Mutational analysis of a minibinder against a DUF2202 domain-containing protein

The target is a DUF2202 domain-containing protein from Clostridiaceae.

Target sequence: MYGAIRSKLDNDLTLEKMLIYAIEDEYLARTEYELALKSLGDEKPFNSIINSEVHHINWLKELLQKYNIPIPEDRSYEFLKMPSSLDEALEYGIHAEIENIEMYERFLSHSLPEDVQEVFKKLRDSSKGHLLVLKNRKEKI

Starting binder sequence: MTFFELMKKVVPILKKYINSEDVEYAVEGGGAGAETMLANLEKEFPDYPEAVEEAREAVEEYLAQ

Co-folded model of the target and the binder:
């Protein structure tokens, strides 16, 4: 279990745990879109969305450093499969973005430092945008 | 204004000049930061400086709130 799915099993969320789950889930998102690109080539929208995930990871690394939390190793590739088609890659992305949004909404119901709260809100909002783009692309196949 | 609302405002601004789904893709490719979104728009649309400048105005208004 890793990222957002692992966070669902945790009934005692702390700031440290939430930051770790968040960066794990952004690692998953980056790897998911990387696998889509490896399978399908330079395919829209994956070639744009993956840039977003790099930025999200860097912001979370800054927060982890600020709060003196060791940055975890990226183990996301252990939990993901290469998609076999555009339809499957879009399905995987849609599911991942939904889980990511739900995770941040749950974290935002907790007491958080203002800087962390700001980042989580923006990451949730970005994932809502990704979800829209992926759904629109899927409707056209 | 939330960041999601900013993204939804920027798309129609760009679409006044650029009639393409590349607009949505470029907006989303900048991640959850208004500055990184602008940087991505500049990179993706070098031929449309007027569009990017109008988007910059919206971003600056968002950042000033």
């Amino acid at each position: 279990m890793y990222g957002a799915i692992r966070s669902k099993l945790d009934n005692d969320l702390t700031l440290e745990k939430m930051l770790i789950y968040a960066i794990e889930d952004e690692y998953l998102a980056r790897t998911e879109y990387e696998l889509a690109l490896k399978s399908l080539g330079d395919e829209k929208p994956f070639n744009s969305i993956i840039n977003s995930e790099v930025h999200h990871i860097n912001w979370l690394k800054e927060l982890l450093q600020k709060y003196n939390i060791p940055i975890p190793e990226d183990r996301s590739y252990e939990f993901l499969k290469m998609p076999s088609s555009l339809d499957e890659a879009l399905e995987y992305g849609i599911h991942a973005e939904i889980e990511n949004i739900e995770m941040y909404e749950r974290f935002l119901s907790h007491s958080l430092p203002e800087d962390v709260q700001e980042v989580f809100k923006k990451l949730r909002d970005s994932s809502k945008g990704h979800l829209l783009v992926l759904k629109n692309r899927k409707e056209k196949i | 204004m939330t960041f999601f609302e900013l993204m939804k405002k920027v798309v129609p601004i760009l679409k006044k000049y650029i009639n393409s789904e590349d607009v949505e893709y470029a907006v989303e490719g900048g991640g959850a930061g208004a500055e990184t979104m602008l940087a991505n728009l500049e990179k993706e649309f070098p031929d449309y400086p007027e569009a990017v400048e109008e988007a910059r105005e919206a971003v600056e208004e968002y950042l000033a709130q």

All structures and effects described here are computational predictions, and none has been confirmed by experiment.

(1) In the starting binder, p.Gly29Leu appears strongly detrimental to predicted binding. Gly29, in the binder's second helix, forms a backbone-to-backbone hydrogen bond with target Ser52, whereas the mutant cannot be placed reliably on the target. Main chains this close probably leave little room for a large side chain. The starting design remains the parent, the best design so far, on which the next mutant is built.

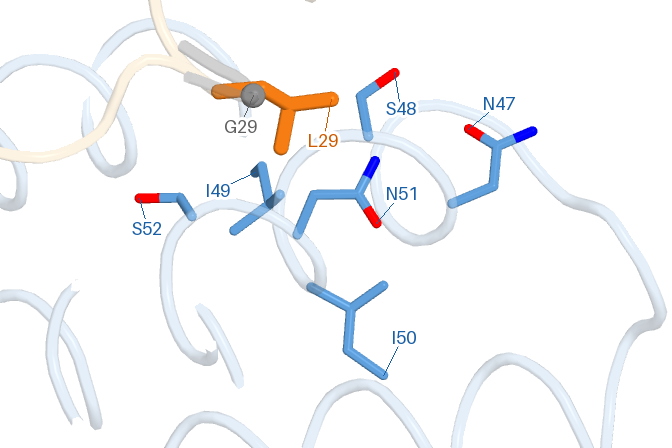
Mutation p.Gly29Leu laid onto the parent's pose near target Ser48, Ile49 and Ser52, with the old residue gray, the new one orange and target residues blue. These views use one predicted model apiece and draw its polar contacts as dashes; a bond that most other predictions lack is treated as absent in the text.

(2) For p.Asp22Trp/p.Glu24Leu, the computed verdict is a large loss. In helix 2 of the parent, Asp22 forms a salt bridge with target Lys44, and Glu24 grazes target Val133. With both acids replaced by hydrophobic residues, no dependable binding mode emerges. Losing the charge pair is a plausible cause, although the two mutations are not separated.

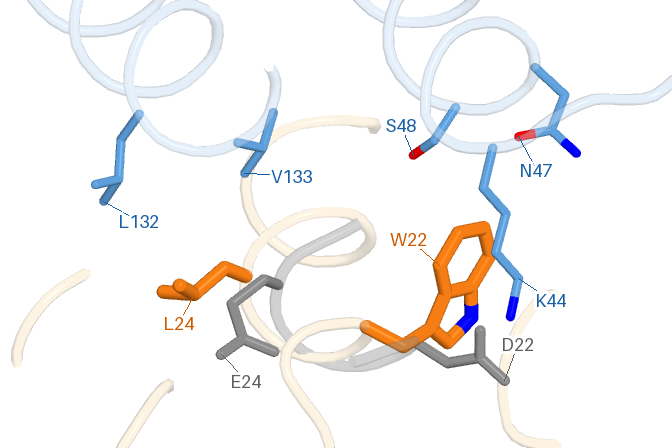
Mutations p.Asp22Trp/p.Glu24Leu with target Lys44, Ser48 and Val133.

(3) Relative to the parent, p.Phe4Arg/p.Met7Arg/p.Glu28Gly is predicted to be far worse. In binder helix 1, Phe4 originally rests against target Asp125 and Lys128, and Met7 lightly contacts target Asp125 and Ser126. Glu28, in helix 2, covers target Gly129. The mutant's placement is uncertain. Exchanging nonpolar side chains for charged ones may spoil the packing, and glycine may also loosen the helix.

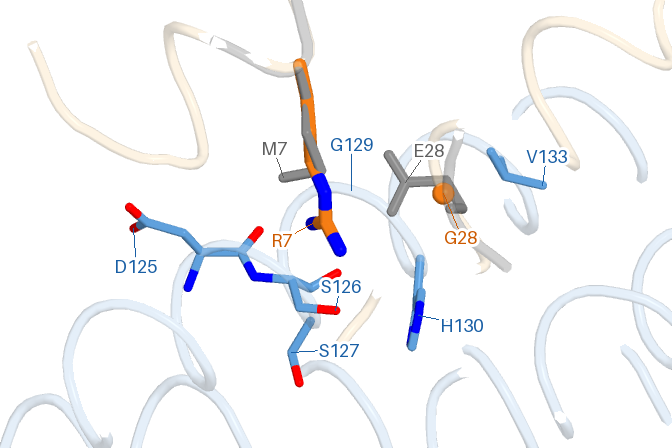
Mutations p.Met7Arg/p.Glu28Gly overlaid on the parent's pose, with target Asp125, Ser126 and Gly129.

(4) The pair p.Phe3Ala/p.Gly30Tyr underperforms the parent by a wide predicted margin. Both original binder residues make only marginal contact, loop residue Phe3 with target Lys122 and Asp125, and Gly30 of helix 2 with target His55. These contacts do little to explain why the mutant lacks a credible docked arrangement, and either removing one ring or adding the other could be responsible.

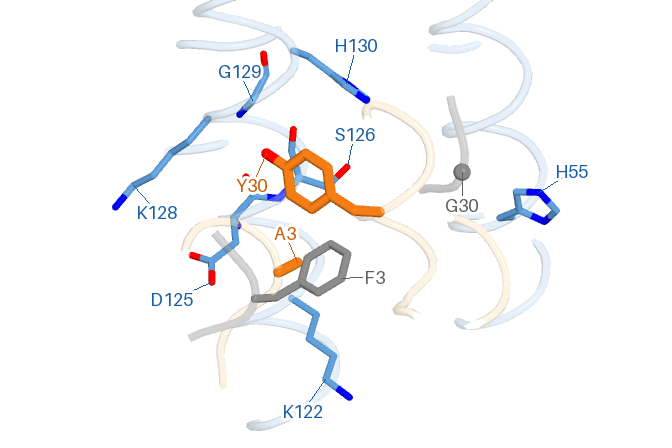
Mutations p.Phe3Ala/p.Gly30Tyr overlaid on the parent's pose, with target His55, Lys122 and Asp125.

(5) In the model, p.Thr2Asn/p.Gly31Tyr appears highly detrimental to binding. Both positions lie in binder loops. Thr2 only brushes target Asp125, while Gly31 sits at the edge of contact with target Ser52, His55, His56 and Ser126. The mutant yields no trustworthy complex. A glycine with neighbours on several sides may occupy a space too small for a ring, though an effect of binder Asn2 cannot be excluded.

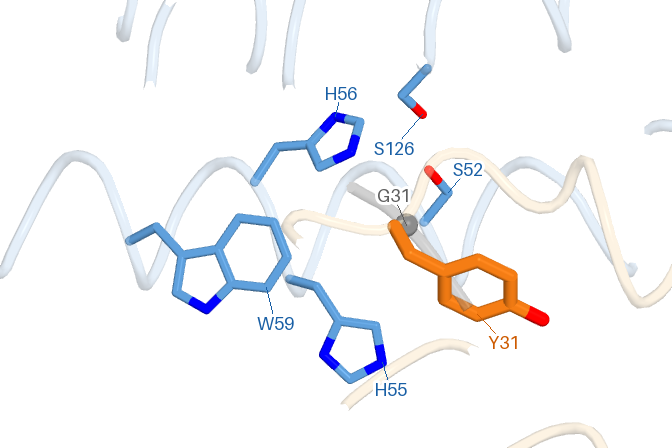
Mutation p.Gly31Tyr overlaid on the parent's pose, with target Ser52, His55, His56 and Ser126.

(6) The predicted verdict on p.Glu24Tyr/p.Glu28Gln is a large gain. In binder helix 2, Tyr24 merely skims target Val133, as the glutamate does. Gln28 keeps the contact with target Gly129, adds target Leu132 and forms a backbone-to-backbone hydrogen bond with target His130. Binder Gly29 trades its bond to target Ser52 for one to His130, and binder Phe3 and Met7 settle against target Ser126 and Gly129, respectively. Binder Ala32 loses its bond to target His56 and its packing against Trp59. Removing the charge at position 28 may allow a closer fit to this largely nonpolar patch, but neither mutation is tested alone. This mutant becomes the parent.

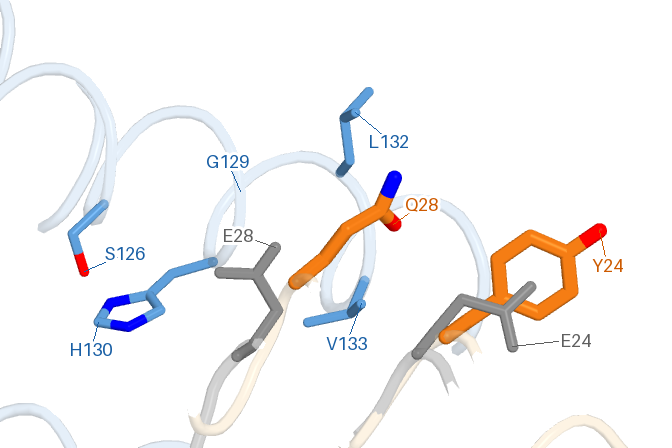
Mutations p.Glu24Tyr/p.Glu28Gln with target Gly129, His130, Leu132 and Val133.

(7) Compared with the new parent, p.Phe4Glu is computed to be far worse. Phe4, in binder helix 1, lies across target Asp125, Lys128 and Leu132, and its backbone hydrogen-bonds to that aspartate. With glutamate, the binder has no well-defined position on the target. The site probably needs a broad nonpolar surface, and a carboxylate may be repelled by target Asp125 despite the nearby lysine.

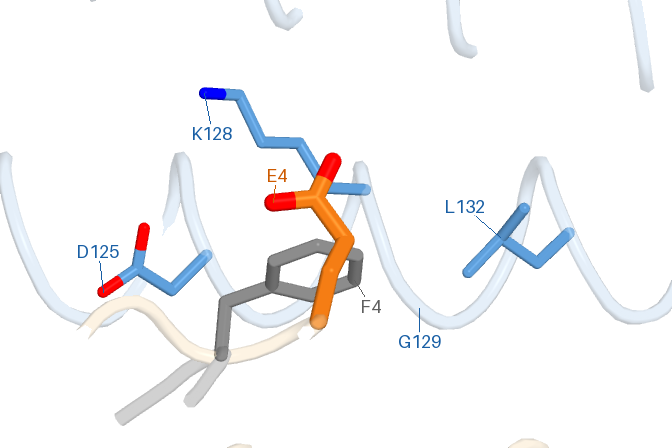
Mutation p.Phe4Glu with target Asp125, Lys128, Gly129 and Leu132.

(8) The single mutation p.Gln28Phe is predicted to outperform the parent. Binder Phe28 retains the glutamine's contacts with target Gly129 and Leu132 and the backbone bond to His130, and it extends to target Val133. Binder Met7 no longer packs against target Gly129. Because that glycine has no side chain, it probably leaves a shallow hollow, edged by leucine and valine, that suits a flat hydrophobic ring. Phe28 is carried forward.

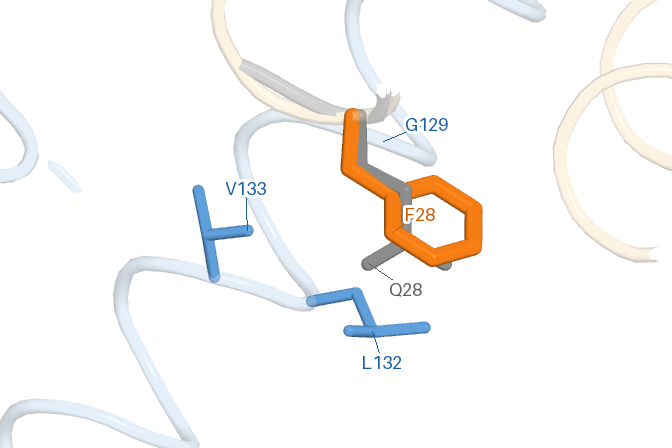
Mutation p.Gln28Phe with target Gly129, Leu132 and Val133.

(9) The pair p.Tyr25Asp/p.Gly31His appears severely detrimental to modelled binding. Tyr25, in binder helix 2, leans on target Lys44, Pro45 and Val133, which the shorter aspartate scarcely reaches. In the binder loop, Gly31 has a backbone hydrogen bond to target Ser126, whereas His31 only grazes target Ser52. Both backbone bonds to target His130 disappear, as does the packing of binder Thr36 against target His55. A new salt bridge between binder Glu35 and target Lys122 evidently does not compensate. Lost aromatic packing and a crowded loop may both contribute.

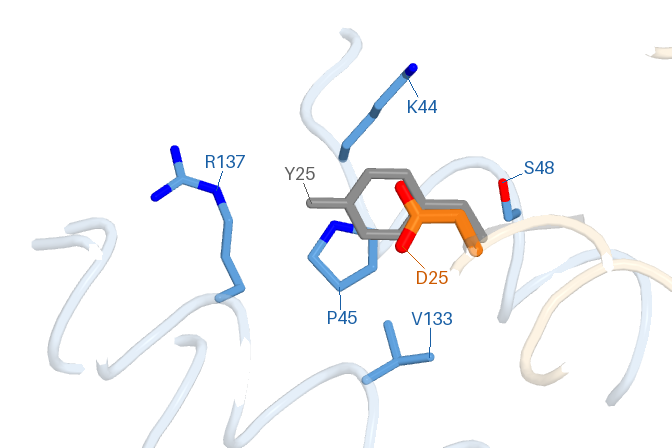
Mutation p.Tyr25Asp with target Lys44, Pro45, Ser48 and Val133.

(10) For p.Phe3Leu/p.Thr36Asp, the modelled verdict is a loss. Binder Leu3 preserves the phenylalanine's backbone bond and packing with target Asp125, while its other contact moves from target Ser126 to Lys122. In binder helix 3, Asp36 sits against target His55 just as threonine does. The contacts change too little to explain the result, although aspartate is costly to shield from water and is a poor helix former.

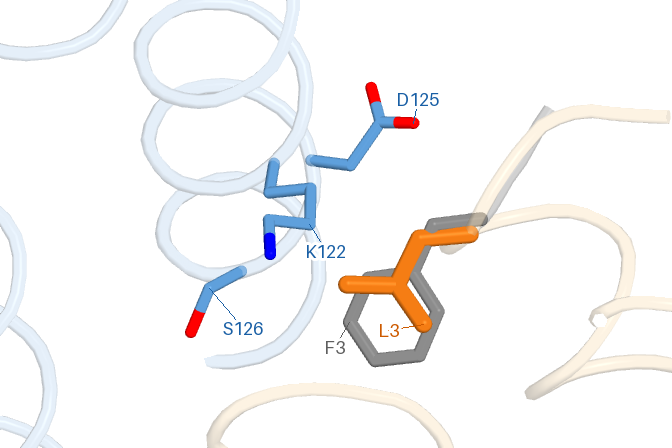
Mutation p.Phe3Leu with target Lys122, Asp125 and Ser126.

(11) Set against the parent, p.Gly31His/p.Gly33Gln is predicted to be much worse. In the binder loop, His31 lacks the glycine's backbone bond to target Ser126. Gln33 rests on target Trp59, which Gly33 hardly reaches. Binder Glu35 again pairs with target Lys122, and binder Thr36 again loses its packing with target His55. The same changes occur in mutant 9, which points to the shared histidine as a likely cause, though it is never tested alone.

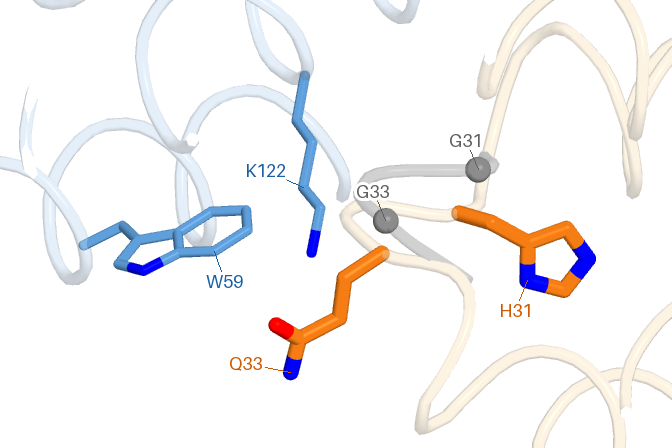
Mutations p.Gly31His/p.Gly33Gln with target Trp59 and Lys122.

(12) On its own, p.Phe3Leu roughly matches the parent in predicted binding. Leucine again keeps the backbone bond to target Asp125 and packs against target Lys122 in place of Ser126, so either hydrophobic side chain seems adequate. By comparison, the loss in mutant 10 most likely arises from p.Thr36Asp. The parent keeps Phe3.

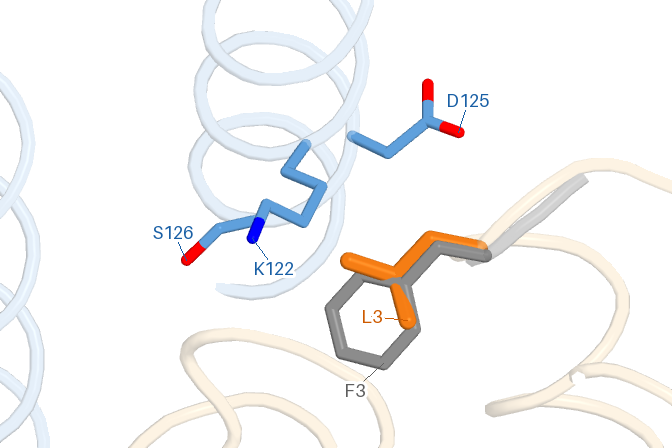
Mutation p.Phe3Leu beside target Lys122, Asp125 and Ser126.

(13) The combination p.Tyr24Ala/p.Ala32Arg appears strongly detrimental to computed binding. Binder Tyr24 has only a glancing contact with target Val133, while loop residue Ala32 nestles against target Ser52 and His55. No reliable complex is obtained for the mutant. A long, charged arginine in a space fitted by a methyl group is the likelier problem, although the mutations are not separated.

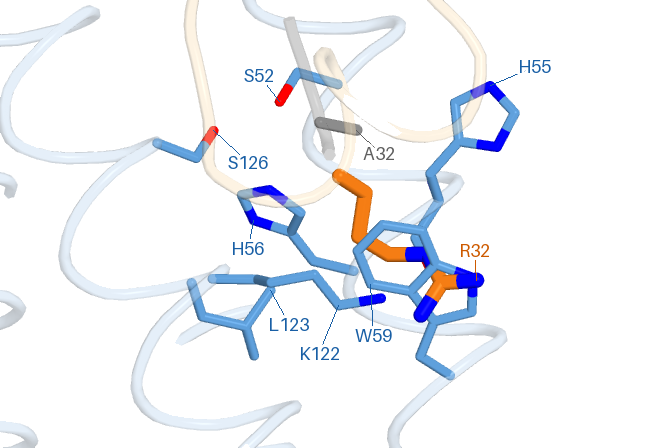
Mutation p.Ala32Arg overlaid on the parent's pose, with target Ser52, His55, His56 and Trp59.

(14) The computed verdict on p.Tyr24Pro/p.Tyr25Leu/p.Gly30Tyr is a loss. All three lie in binder helix 2. Pro24 remains peripheral, and Leu25 keeps target Lys44 and Pro45 but exchanges Val133 for Ser48. Unlike the barely engaged glycine, Tyr30 lies against target Asn51 and hydrogen-bonds to target His55 and, through the backbone, Ser52. Binder Gly31 gains a bond to target His56. However, binder Phe28 loses its bond to target His130 and its packing with Val133, and binder Phe3 loses its packing with target Ser126. New contacts on one side of the site seem to come at the expense of the other, and proline may also distort the helix.

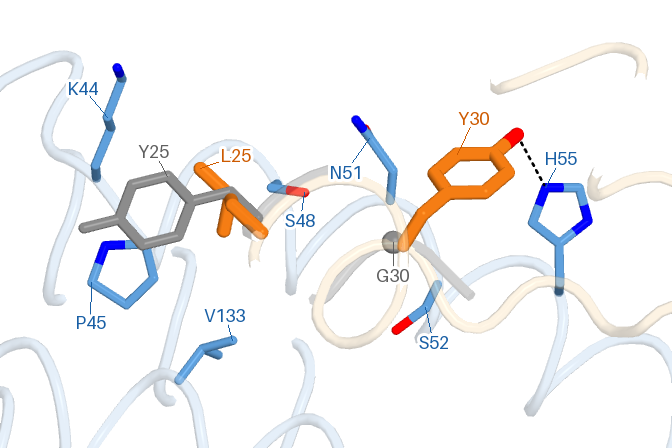
Mutations p.Tyr25Leu/p.Gly30Tyr with target Lys44, Pro45, Asn51, Ser52 and His55.

(15) Relative to the parent, p.Tyr24Glu/p.Thr36Ile/p.Leu41Val is predicted to be better. Binder position 24 returns to glutamate and still only skims target Val133, suggesting that the tyrosine is dispensable. In binder helix 3, Ile36 takes over the threonine's contact with target His55, and position 41 has no persistent target contact before or after. Binder Phe28 loses its backbone bond to target His130. The contacts do not account for the gain. Isoleucine may offer the histidine ring a better nonpolar surface, consistent with the result for aspartate, but its effect is not isolated. All three mutations are carried forward.

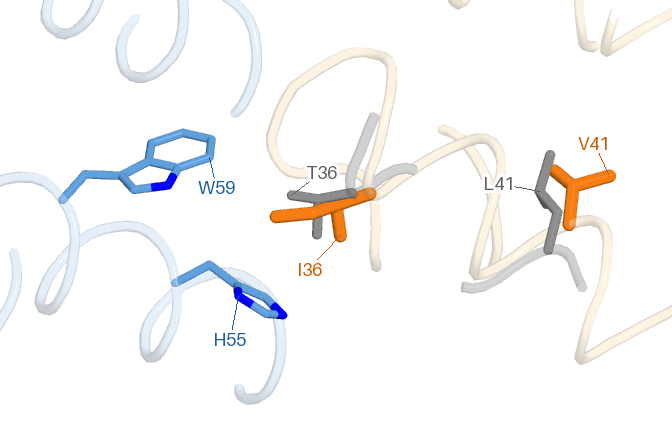
Mutations p.Thr36Ile/p.Leu41Val with target His55 and Trp59.

(16) The pair p.Phe28Trp/p.Gly29Met greatly underperforms the parent in the prediction. In binder helix 2, Trp28 covers target Gly129, Leu132 and Val133, as phenylalanine does. Met29 reaches target Ser48, Ile49, His130 and Val133 but lacks the glycine's backbone bond to that histidine. Binder Ala32 gains packing with target Trp59, while binder Phe4 loses it with target Gly129. The added bulk may wedge the helix out of its close fit, in line with mutant 1, though tryptophan could share the blame.

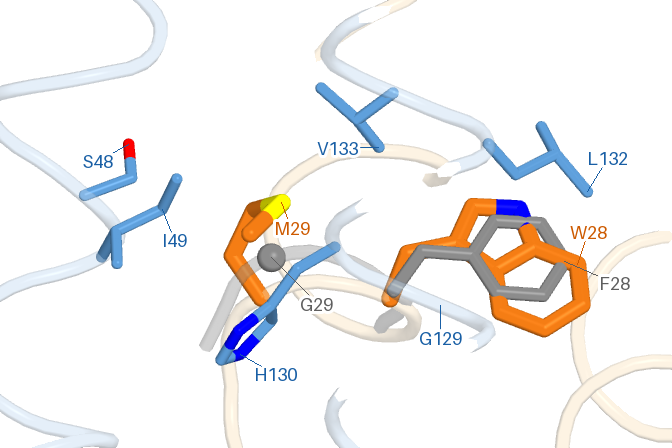
Mutations p.Phe28Trp/p.Gly29Met with target Ser48, Ile49, Gly129, His130 and Val133.

The best design overall is mutant 15, which differs from the start by p.Glu28Phe/p.Thr36Ile/p.Leu41Val. Its interface is confidently modelled, and its predicted binding is far better than that of the starting design.

Final binder sequence: MTFFELMKKVVPILKKYINSEDVEYAVFGGGAGAEIMLANVEKEFPDYPEAVEEAREAVEEYLAQ

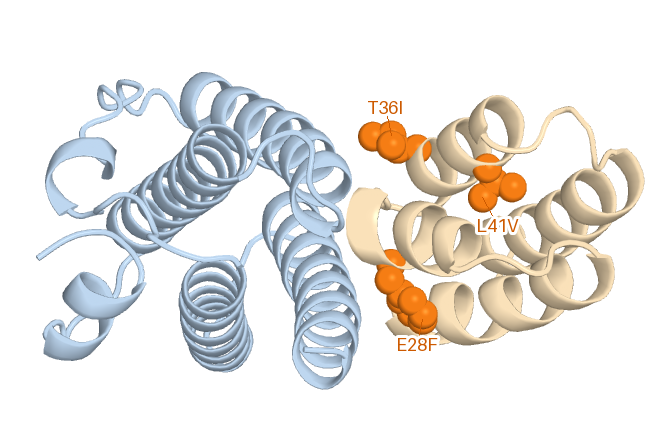
The whole final complex, with the target pale blue, the binder pale orange and the side chains that differ from the start as orange spheres.

The predictions favor a binder that presents aromatic side chains around a segment of very small residues. Binder Phe4 covers target Asp125, Lys128, Gly129 and Leu132, and binder Tyr25 spans target Lys44, Pro45 and Val133. At binder position 28, phenylalanine is preferred to glutamine over target Gly129, Leu132 and Val133. Binder position 3 accepts phenylalanine or leucine, and position 36 appears to suit an uncharged side chain such as isoleucine against target His55. Binder Glu21 and Asp22 add salt bridges to target Lys140 and Lys44, respectively, although neither is tested alone.

The modelled fit also favors keeping binder positions 29 to 32 small. Gly29 hydrogen-bonds through the backbone to target His130, Gly31 does so to target Ser52 and Ser126, and Ala32 tucks against target Ser52 and His55. Every mutant that enlarges this segment is predicted to bind less well, even when it adds contacts, though only position 29 is examined singly. The predictions likewise argue against charge at binder position 4 and, less directly, against aspartate at positions 25 and 36.